Scientist: Which surface of human galectin-related protein does this minibinder cover? Here are the sequences.

Target: AGSVADSDAVVKLDDGHLNNSLSSPVQADVYFPRLIVPFCGHIKGGMRPGKKVLVMGIVDLNPESFAISLTCGDSEDPPADVAIELKAVFTDRQLLRNSCISGERGEEQSAIPYFPFIPDQPFRVEILCEHPRFRVFVDGHQLFDFYHRIQTLSAIDTIKINGDLQITKLG

Starting binder: LLVRFPKSIAEGAKVLSSEAYLDEDGEIKYIIVKFIDKNGIERKAYFERDEDEEGVFIFKRLL

Computed backbone of the complex, before any changes:
Amino acid sequence: AGSVADSDAVVKLDDGHLNNSLSSPVQADVYFPRLIVPFCGHIKGGMRPGKKVLVMGIVDLNPESFAISLTCGDSEDPPADVAIELKAVFTDRQLLRNSCISGERGEEQSAIPYFPFIPDQPFRVEILCEHPRFRVFVDGHQLFDFYHRIQTLSAIDTIKINGDLQITKLG
Amino acid sequence: LLVRFPKSIAEGAKVLSSEAYLDEDGEIKYIIVKFIDKNGIERKAYFERDEDEEGVFIFKRLL
Repeated sequence: AGSVADSDAVVKLDDGHLNNSLSSPVQADVYFPRLIVPFCGHIKGGMRPGKKVLVMGIVDLNPESFAISLTCGDSEDPPADVAIELKAVFTDRQLLRNSCISGERGEEQSAIPYFPFIPDQPFRVEILCEHPRFRVFVDGHQLFDFYHRIQTLSAIDTIKINGDLQITKLG
Repeated sequence: LLVRFPKSIAEGAKVLSSEAYLDEDGEIKYIIVKFIDKNGIERKAYFERDEDEEGVFIFKRLL
């Protein structure tokens, strides 16, 4: 019974025996293996000690820069407070991080043991939230920490990613 | 991660940006993609996590 659900006839114009022809207008779906940048992710409950945010991606072939930010909401006007922005700058191989609270940028930090991003290569960034600070890892190695400038961690509930990369996994 | 559009929606489209909504465990529950359709009109598409295949998000509707 259930032969009525045979939309086969719709997809295949002639079933010859076989012919795998085709048929049809495309019923096939299109798959995108990447999330498109600019990207905005909403984190239910925001950050808390013990919570980790994962971003995996592939650096563009000819990158100039990209940024990964944790923010308090996604408002553009007024701009949402930025708890931490990680900005990779390829021309001088810097990984800059700062905050922006009520429109005012804080003190920028730049010290790292090495610049970990390579054009056209995959990467894995993990941002671990602890009581006093974020700890940031790239490809499994801690590059720096960043002490909290926004103390209400649960308000930090948005991740924004922009620039010269493609996102392959977010978690 | 795979985002699965019907071809009829994706054809001629220009994707502009994406959003994801994550649960408390960091799993993406749904995705919204903003795009310009083949007629030049800005649209948003809504995708939910597939029940069977991990990491796959299936188109459900235009918003």

Colleague: Mainly the strands and loops from target Ala28 to Lys44, plus Leu170. The binder's first strand pairs with the backbone of target Val30 and Phe32, and its second with Pro38, Cys40, His42 and Lys44. All structures and binding changes here are computed predictions, not lab measurements.

Scientist: What happens with L2I+S18T+L22F+F59Y?

Colleague: This mutant scores far below the start. On the binder's second strand, Phe22 spreads over target Phe39, Gly41 and His42 but loses the backbone bond to Lys44. Binder Ile2 leaves target Pro33, binder Thr18 gains target Phe39, and position 59 stays out of contact. The larger ring may fit poorly, but no single swap can be blamed.

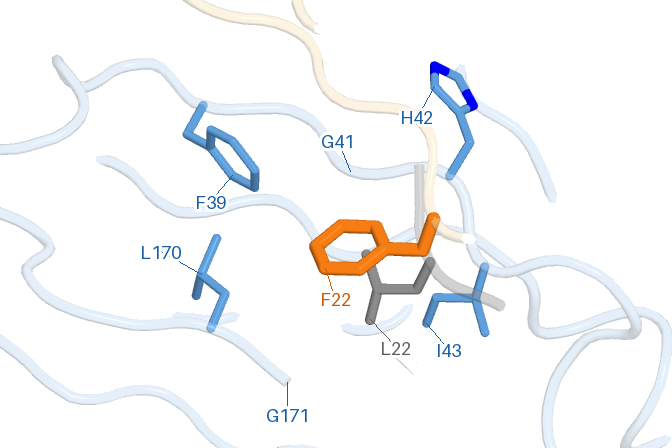
L22F near target Phe39, His42 and Leu170, with the old side chain gray, the new one orange and target residues blue. Each close-up shows one of several predicted models, with close polar atoms joined by dashes; the text goes by what most predictions agree on, which may be fewer bonds.

Scientist: And R4H+P6N+L22V+E24Y?

Colleague: It is predicted to bind far worse, and its placement is too uncertain to read contacts from. In the start, binder Arg4 forms a salt bridge with target Asp29, which binder Pro6 only grazes, while binder Leu22 and Glu24 rest on target Leu170 and Lys44. Disturbing both ends of the interface together may be too much.

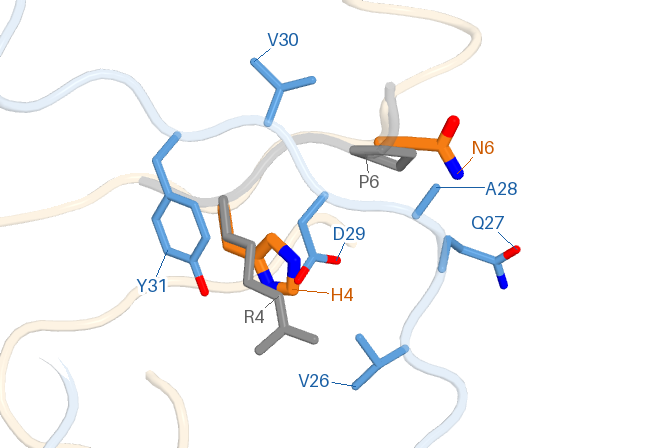
R4H and P6N near target Asp29 and Tyr31, with the old binder laid onto the new pose.

Scientist: What about L1M, at the binder's tip?

Colleague: The modelled interface is about as good as before. Methionine keeps leucine's hydrophobic contact with target Leu35, reaches Lys169 and makes a backbone hydrogen bond with Thr168. Binder Lys7 meanwhile loses its backbone bond to target Ala28. The swap is not kept.

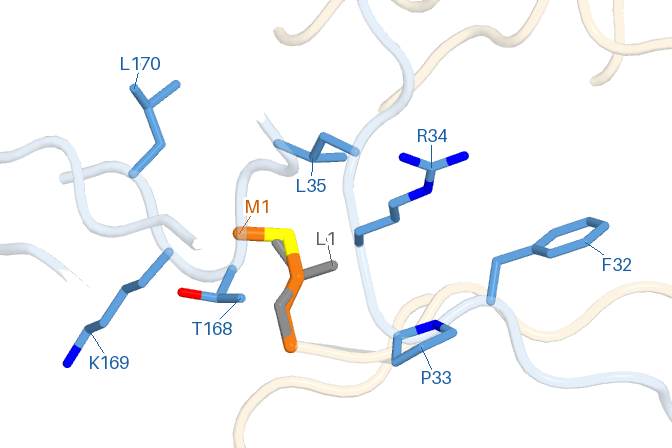
L1M beside target Leu35, Thr168 and Lys169.

Scientist: How does L2V+V3Y+K7D+D23T fare?

Colleague: It scores level with the start, which remains the best design so far. Binder Val2 trades target Tyr31 for Phe32, and the new tyrosine lies against target Phe32 and Leu35. Binder Asp7 preserves the backbone bond to target Ala28, while position 23 stays peripheral. Gains and losses could be cancelling.

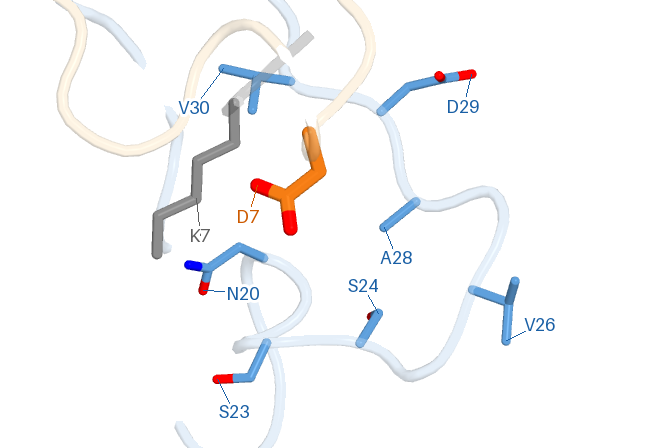
K7D near target Ala28, Asp29 and Val30.

Scientist: What does V3M do alone, in the first strand?

Colleague: The modelled interface improves, and this becomes the best design so far. Binder Met3 makes the same backbone bond with target Phe32 that valine does, and elsewhere binder Ile28 gains contact with target Leu170. A flexible hydrophobic side chain may help the binder settle, though its own contacts don't explain the gain.

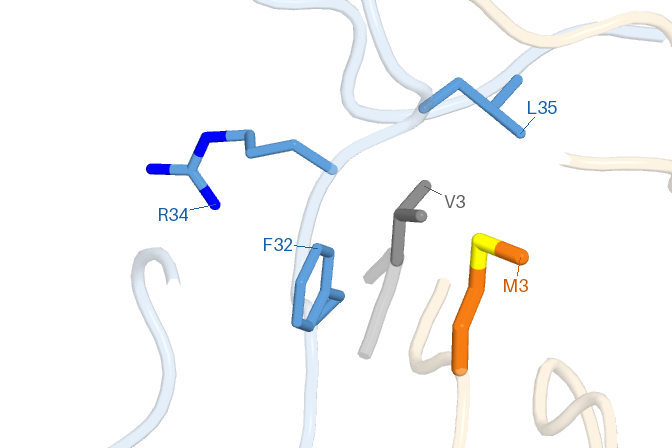
V3M beside target Phe32, Arg34 and Leu35.

Scientist: And L1M with Met3 in place?

Colleague: Predicted binding is essentially unchanged, so binder Leu1 stays. Methionine again touches target Leu35 and bonds to the Thr168 backbone, but gives up Arg34. Binder Lys7 exchanges its bond to target Ala28 for one to Val26, which looks like an even trade.

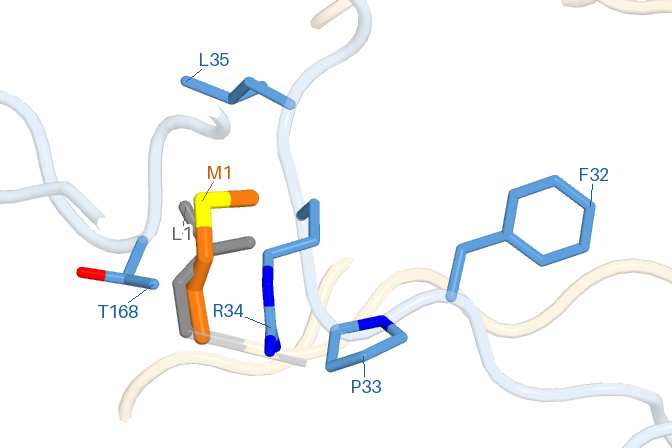
L1M near target Arg34, Leu35 and Thr168.

Scientist: What about K7L, in the loop after the first strand?

Colleague: That mutant scores far below the best design so far. Binder Lys7 lies against target Ala9, Ala28 and Val30 and bonds to the Ala28 backbone, whereas leucine finds no lasting partner. The whole binder shifts, and its first two residues leave target Leu35, Tyr31 and Pro33. In this sequence, the loop seems to influence how the neighbouring strand sits.

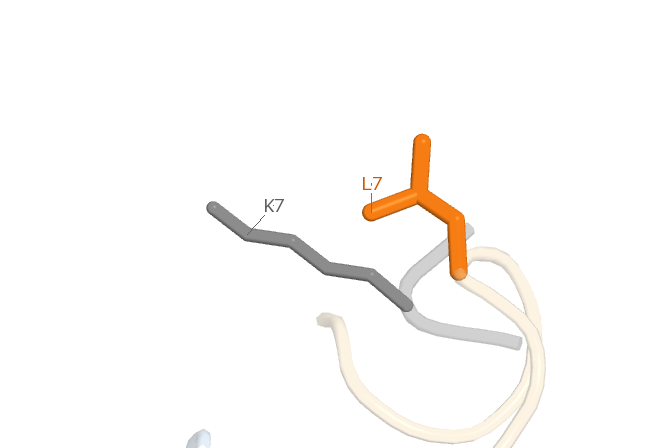
K7L, with the old binder laid onto the new pose and no target residue near enough to draw.

Scientist: How does R4N compare?

Colleague: It is predicted to bind slightly worse. Binder Asn4 still touches target Tyr31 and forms a hydrogen bond with Asp29, but a neutral amide cannot reproduce arginine's salt bridge. Losing that charge pairing plausibly accounts for the small cost, and arginine stays.

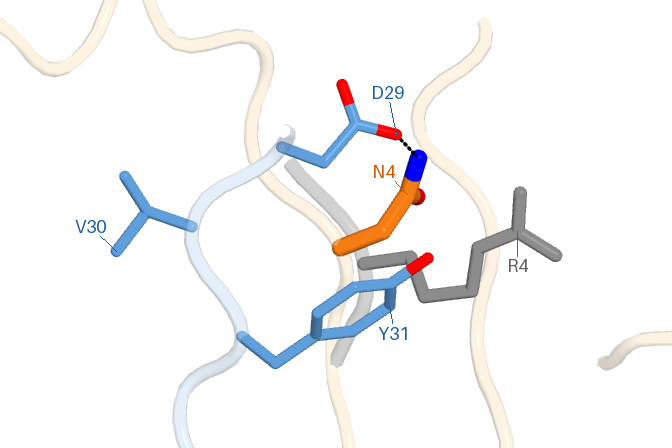
R4N beside target Asp29, Val30 and Tyr31.

Scientist: And Y21H, on the second strand?

Colleague: The modelled interface holds steady. Binder His21 rests against target His42 just as tyrosine does, suggesting that either flat ring can serve. New contacts elsewhere with target Gly16 and Leu18 bring no clear benefit, and tyrosine is retained.

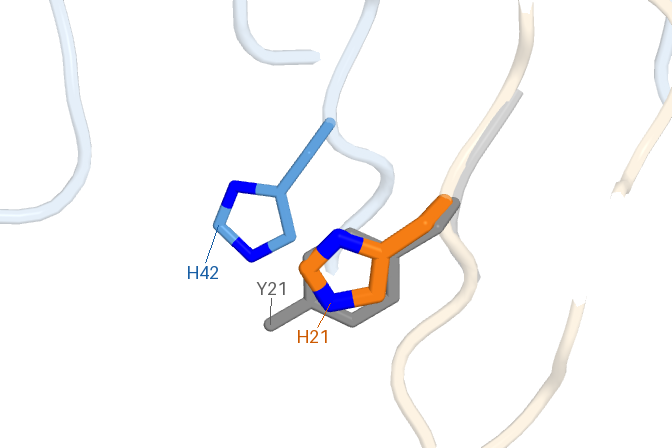
Y21H next to target His42.

Scientist: What comes of the loop swap E11M?

Colleague: It scores about the same and is not carried forward. Binder Glu11 has no stable contact with the target, and methionine only brushes target residues Leu18 to Ser21. A hydrophobic side chain probably gains little where it buries so little surface.

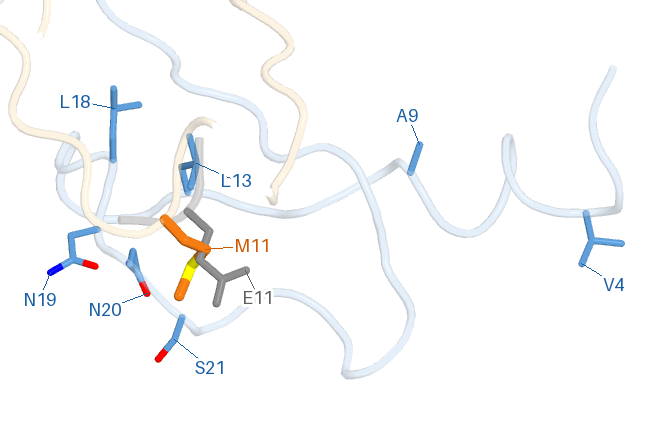
E11M near target Leu18, Asn19, Asn20 and Ser21.

Scientist: What if E19D shortens an acidic side chain on the second strand?

Colleague: Predicted binding hardly moves, so glutamate stays. Binder Asp19 replaces contact with target Cys40 by a hydrogen bond to His42, but its negative charge still lies near target Asp74, so any repulsion presumably persists. Farther along, the binder loses backbone hydrogen bonds involving target Lys44 and Lys51.

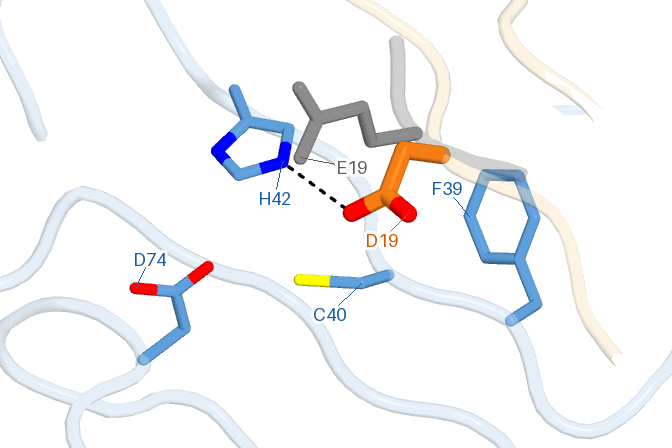
E19D among target Cys40, His42 and Asp74.

Scientist: How about F5V+K7A+K14R+G26N?

Colleague: This mutant scores above the best design so far, and all four swaps are carried forward. Binder Val5 keeps the backbone bond to target Val30 and nestles against both Val30 and Phe32. Binder Ala7 sheds lysine's packing but keeps the bond to target Ala28, and position 14 still has no steady partner. In a binder loop, Asn26 hydrogen-bonds to the backbone of target Lys52 and Gly171, where glycine hardly reaches the target. Those bonds are an appealing explanation, but their effect is not isolated.

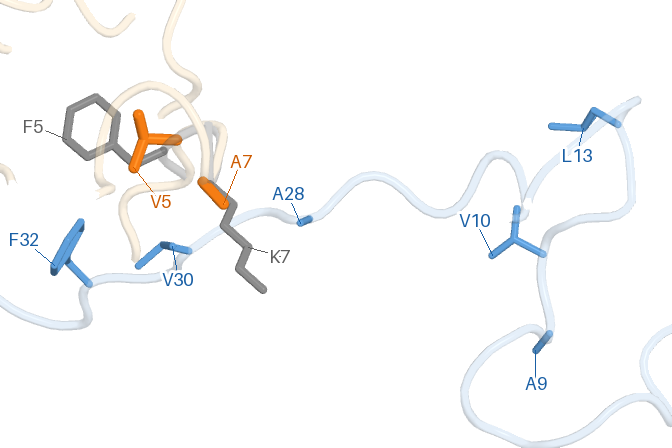
K7A and F5V near target Ala28, Val30 and Phe32.

Scientist: What does L1I do in that design?

Colleague: It makes no real difference to predicted binding. Isoleucine covers target Arg34 and Leu35 as leucine does, and adds packing and a backbone bond with Thr168. As with methionine, reaching that residue brings no evident advantage, so leucine remains.

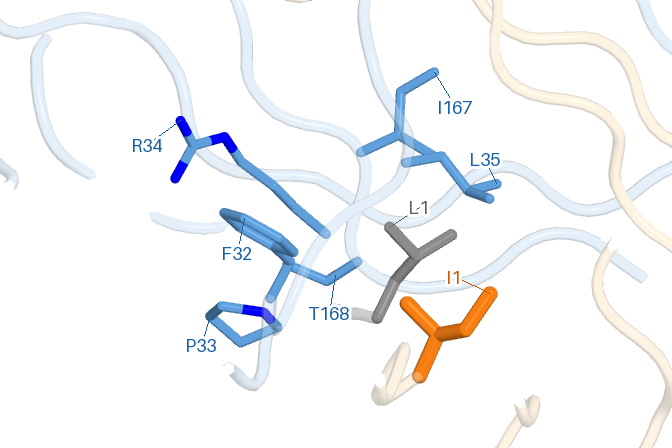
L1I beside target Arg34, Leu35 and Thr168.

Scientist: And R4F+S17Y+A20W+I28M?

Colleague: The modelled interface deteriorates sharply, leaving no reliable placement. The swaps remove the charge that pairs with target Asp29 and alter the side chain of binder Ile28, which touches target Leu170. They also put large rings where the binder's small Ser17 and Ala20 fit against target Pro38 and Phe39. Crowding along the paired strand is plausible, though the four effects cannot be separated.

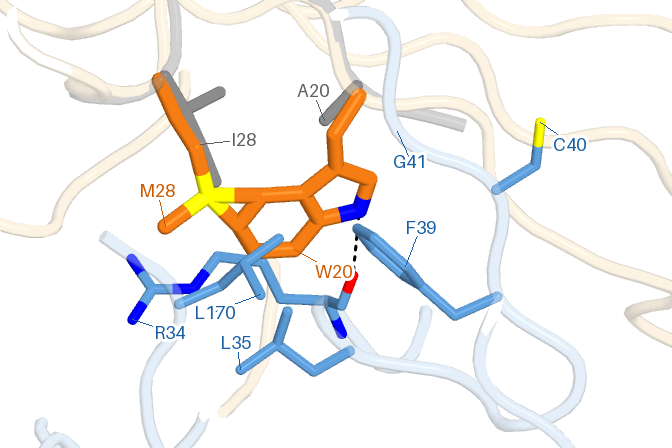
A20W and I28M near target Leu35, Phe39 and Leu170, with the old binder laid onto the new pose.

Scientist: What happens with Y21T?

Colleague: It is predicted to bind worse. Binder Tyr21 both lies against target His42 and hydrogen-bonds to it, while the shorter threonine scarcely reaches it. Since histidine is tolerated at this position in an earlier design, the likely need is a ring broad enough to cover that target side chain.

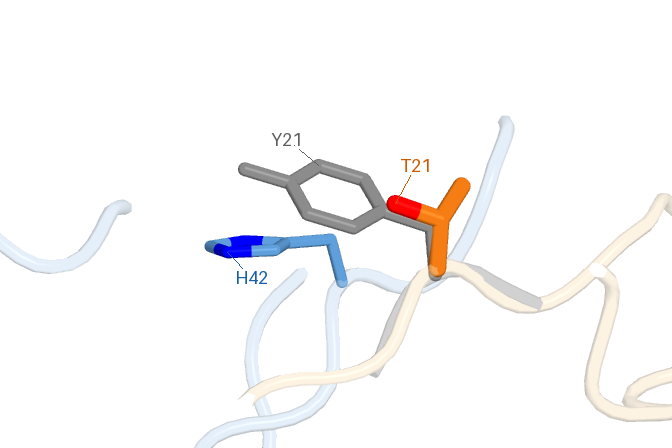
Y21T next to target His42.

Scientist: How does A7L turn out?

Colleague: It scores on a par with the best design so far, and alanine stays. Binder Leu7 keeps the backbone bond to target Ala28 and touches Ala28 and Val30. The large loss with K7L therefore cannot mean that leucine never fits here. The surrounding sequence seems to matter, perhaps through the smaller residue now at binder position 5.

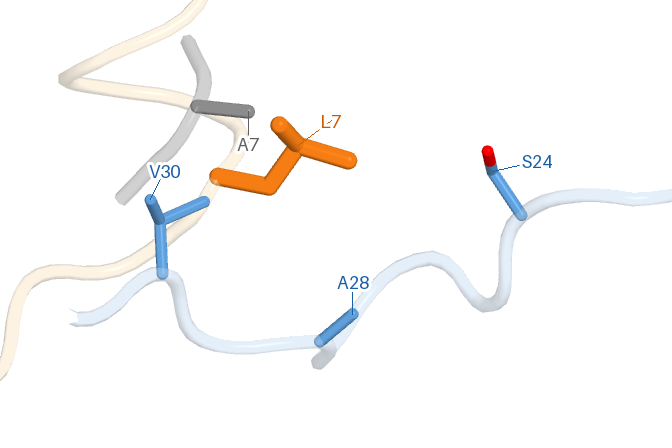
A7L near target Ser24, Ala28 and Val30.

Scientist: And V15F, early in the second strand?

Colleague: The modelled interface improves slightly, and the swap is kept. Binder Val15 touches only target Ile36, whereas phenylalanine spans Ile36 and Phe32. The larger ring probably covers more of this hydrophobic patch. Binder Glu19 also moves from target Cys40 to His42.

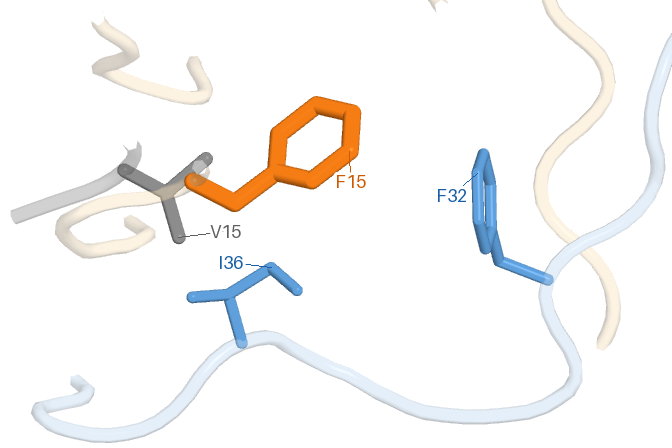
V15F beside target Phe32 and Ile36.

Scientist: What about L1M+L2K+M3L+F15E?

Colleague: That mutant scores below the best design so far. Binder Met1 and Leu3 add packing with target Lys169 and Phe32, respectively, but binder Lys2 loses target Pro33. Binder Glu15 still meets target Phe32 and Ile36, now placing a charge against nonpolar side chains. L1M alone is neutral in earlier designs, so suspicion falls on the other three, without singling one out.

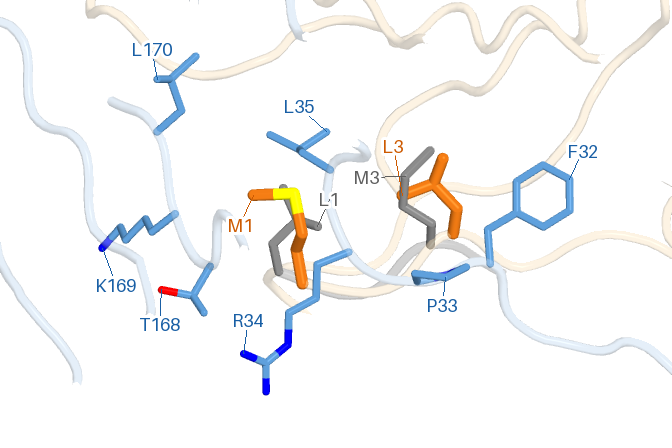
L1M and M3L near target Phe32, Leu35 and Lys169.

Scientist: Which design comes out best overall?

Colleague: The one carrying V3M+F5V+K7A+K14R+V15F+G26N. It is predicted to bind far better than the start, and its interface is modelled with confidence.

Final binder: LLMRVPASIAEGARFLSSEAYLDEDNEIKYIIVKFIDKNGIERKAYFERDEDEEGVFIFKRLL

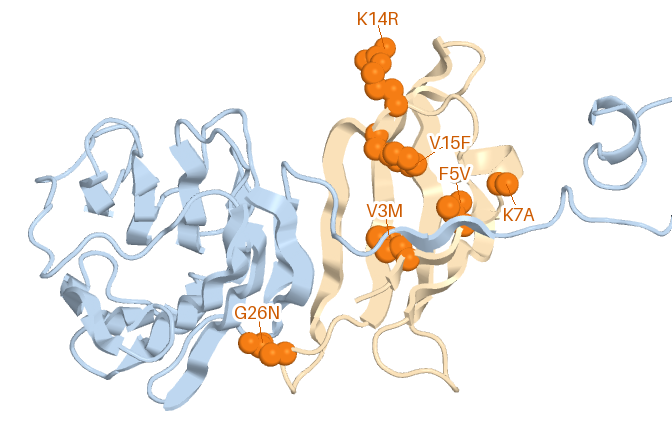
The final complex, with the target pale blue, the binder pale orange and side chains that differ from the start as orange spheres.

Scientist: So what does this target want from a binder?

Colleague: The predictions favor backbone pairing along two strands: binder positions 3 and 5 with target Phe32 and Val30, and binder positions 18, 20 and 22 with target Pro38, Cys40 and His42. Around that framework, single swaps support methionine at binder position 3, a ring at 21 against target His42 and, more modestly, arginine at 4 facing target Asp29 and phenylalanine at 15 over target Phe32 and Ile36. Binder Val5, Ala7 and Asn26 are supported only as part of a group, while positions 1, 11 and 19 are indifferent to the single swaps tried.

The predictions disfavor replacing the ring at binder position 21 with a short side chain, and leucine at 7 is tolerated in one sequence but very costly in another. Less certainly, because the evidence comes from combined swaps, they argue for keeping binder positions 17 and 20 small, leaving leucine at 22 against target Leu170, and avoiding charges at 2 and 15, where the target offers hydrophobic surface.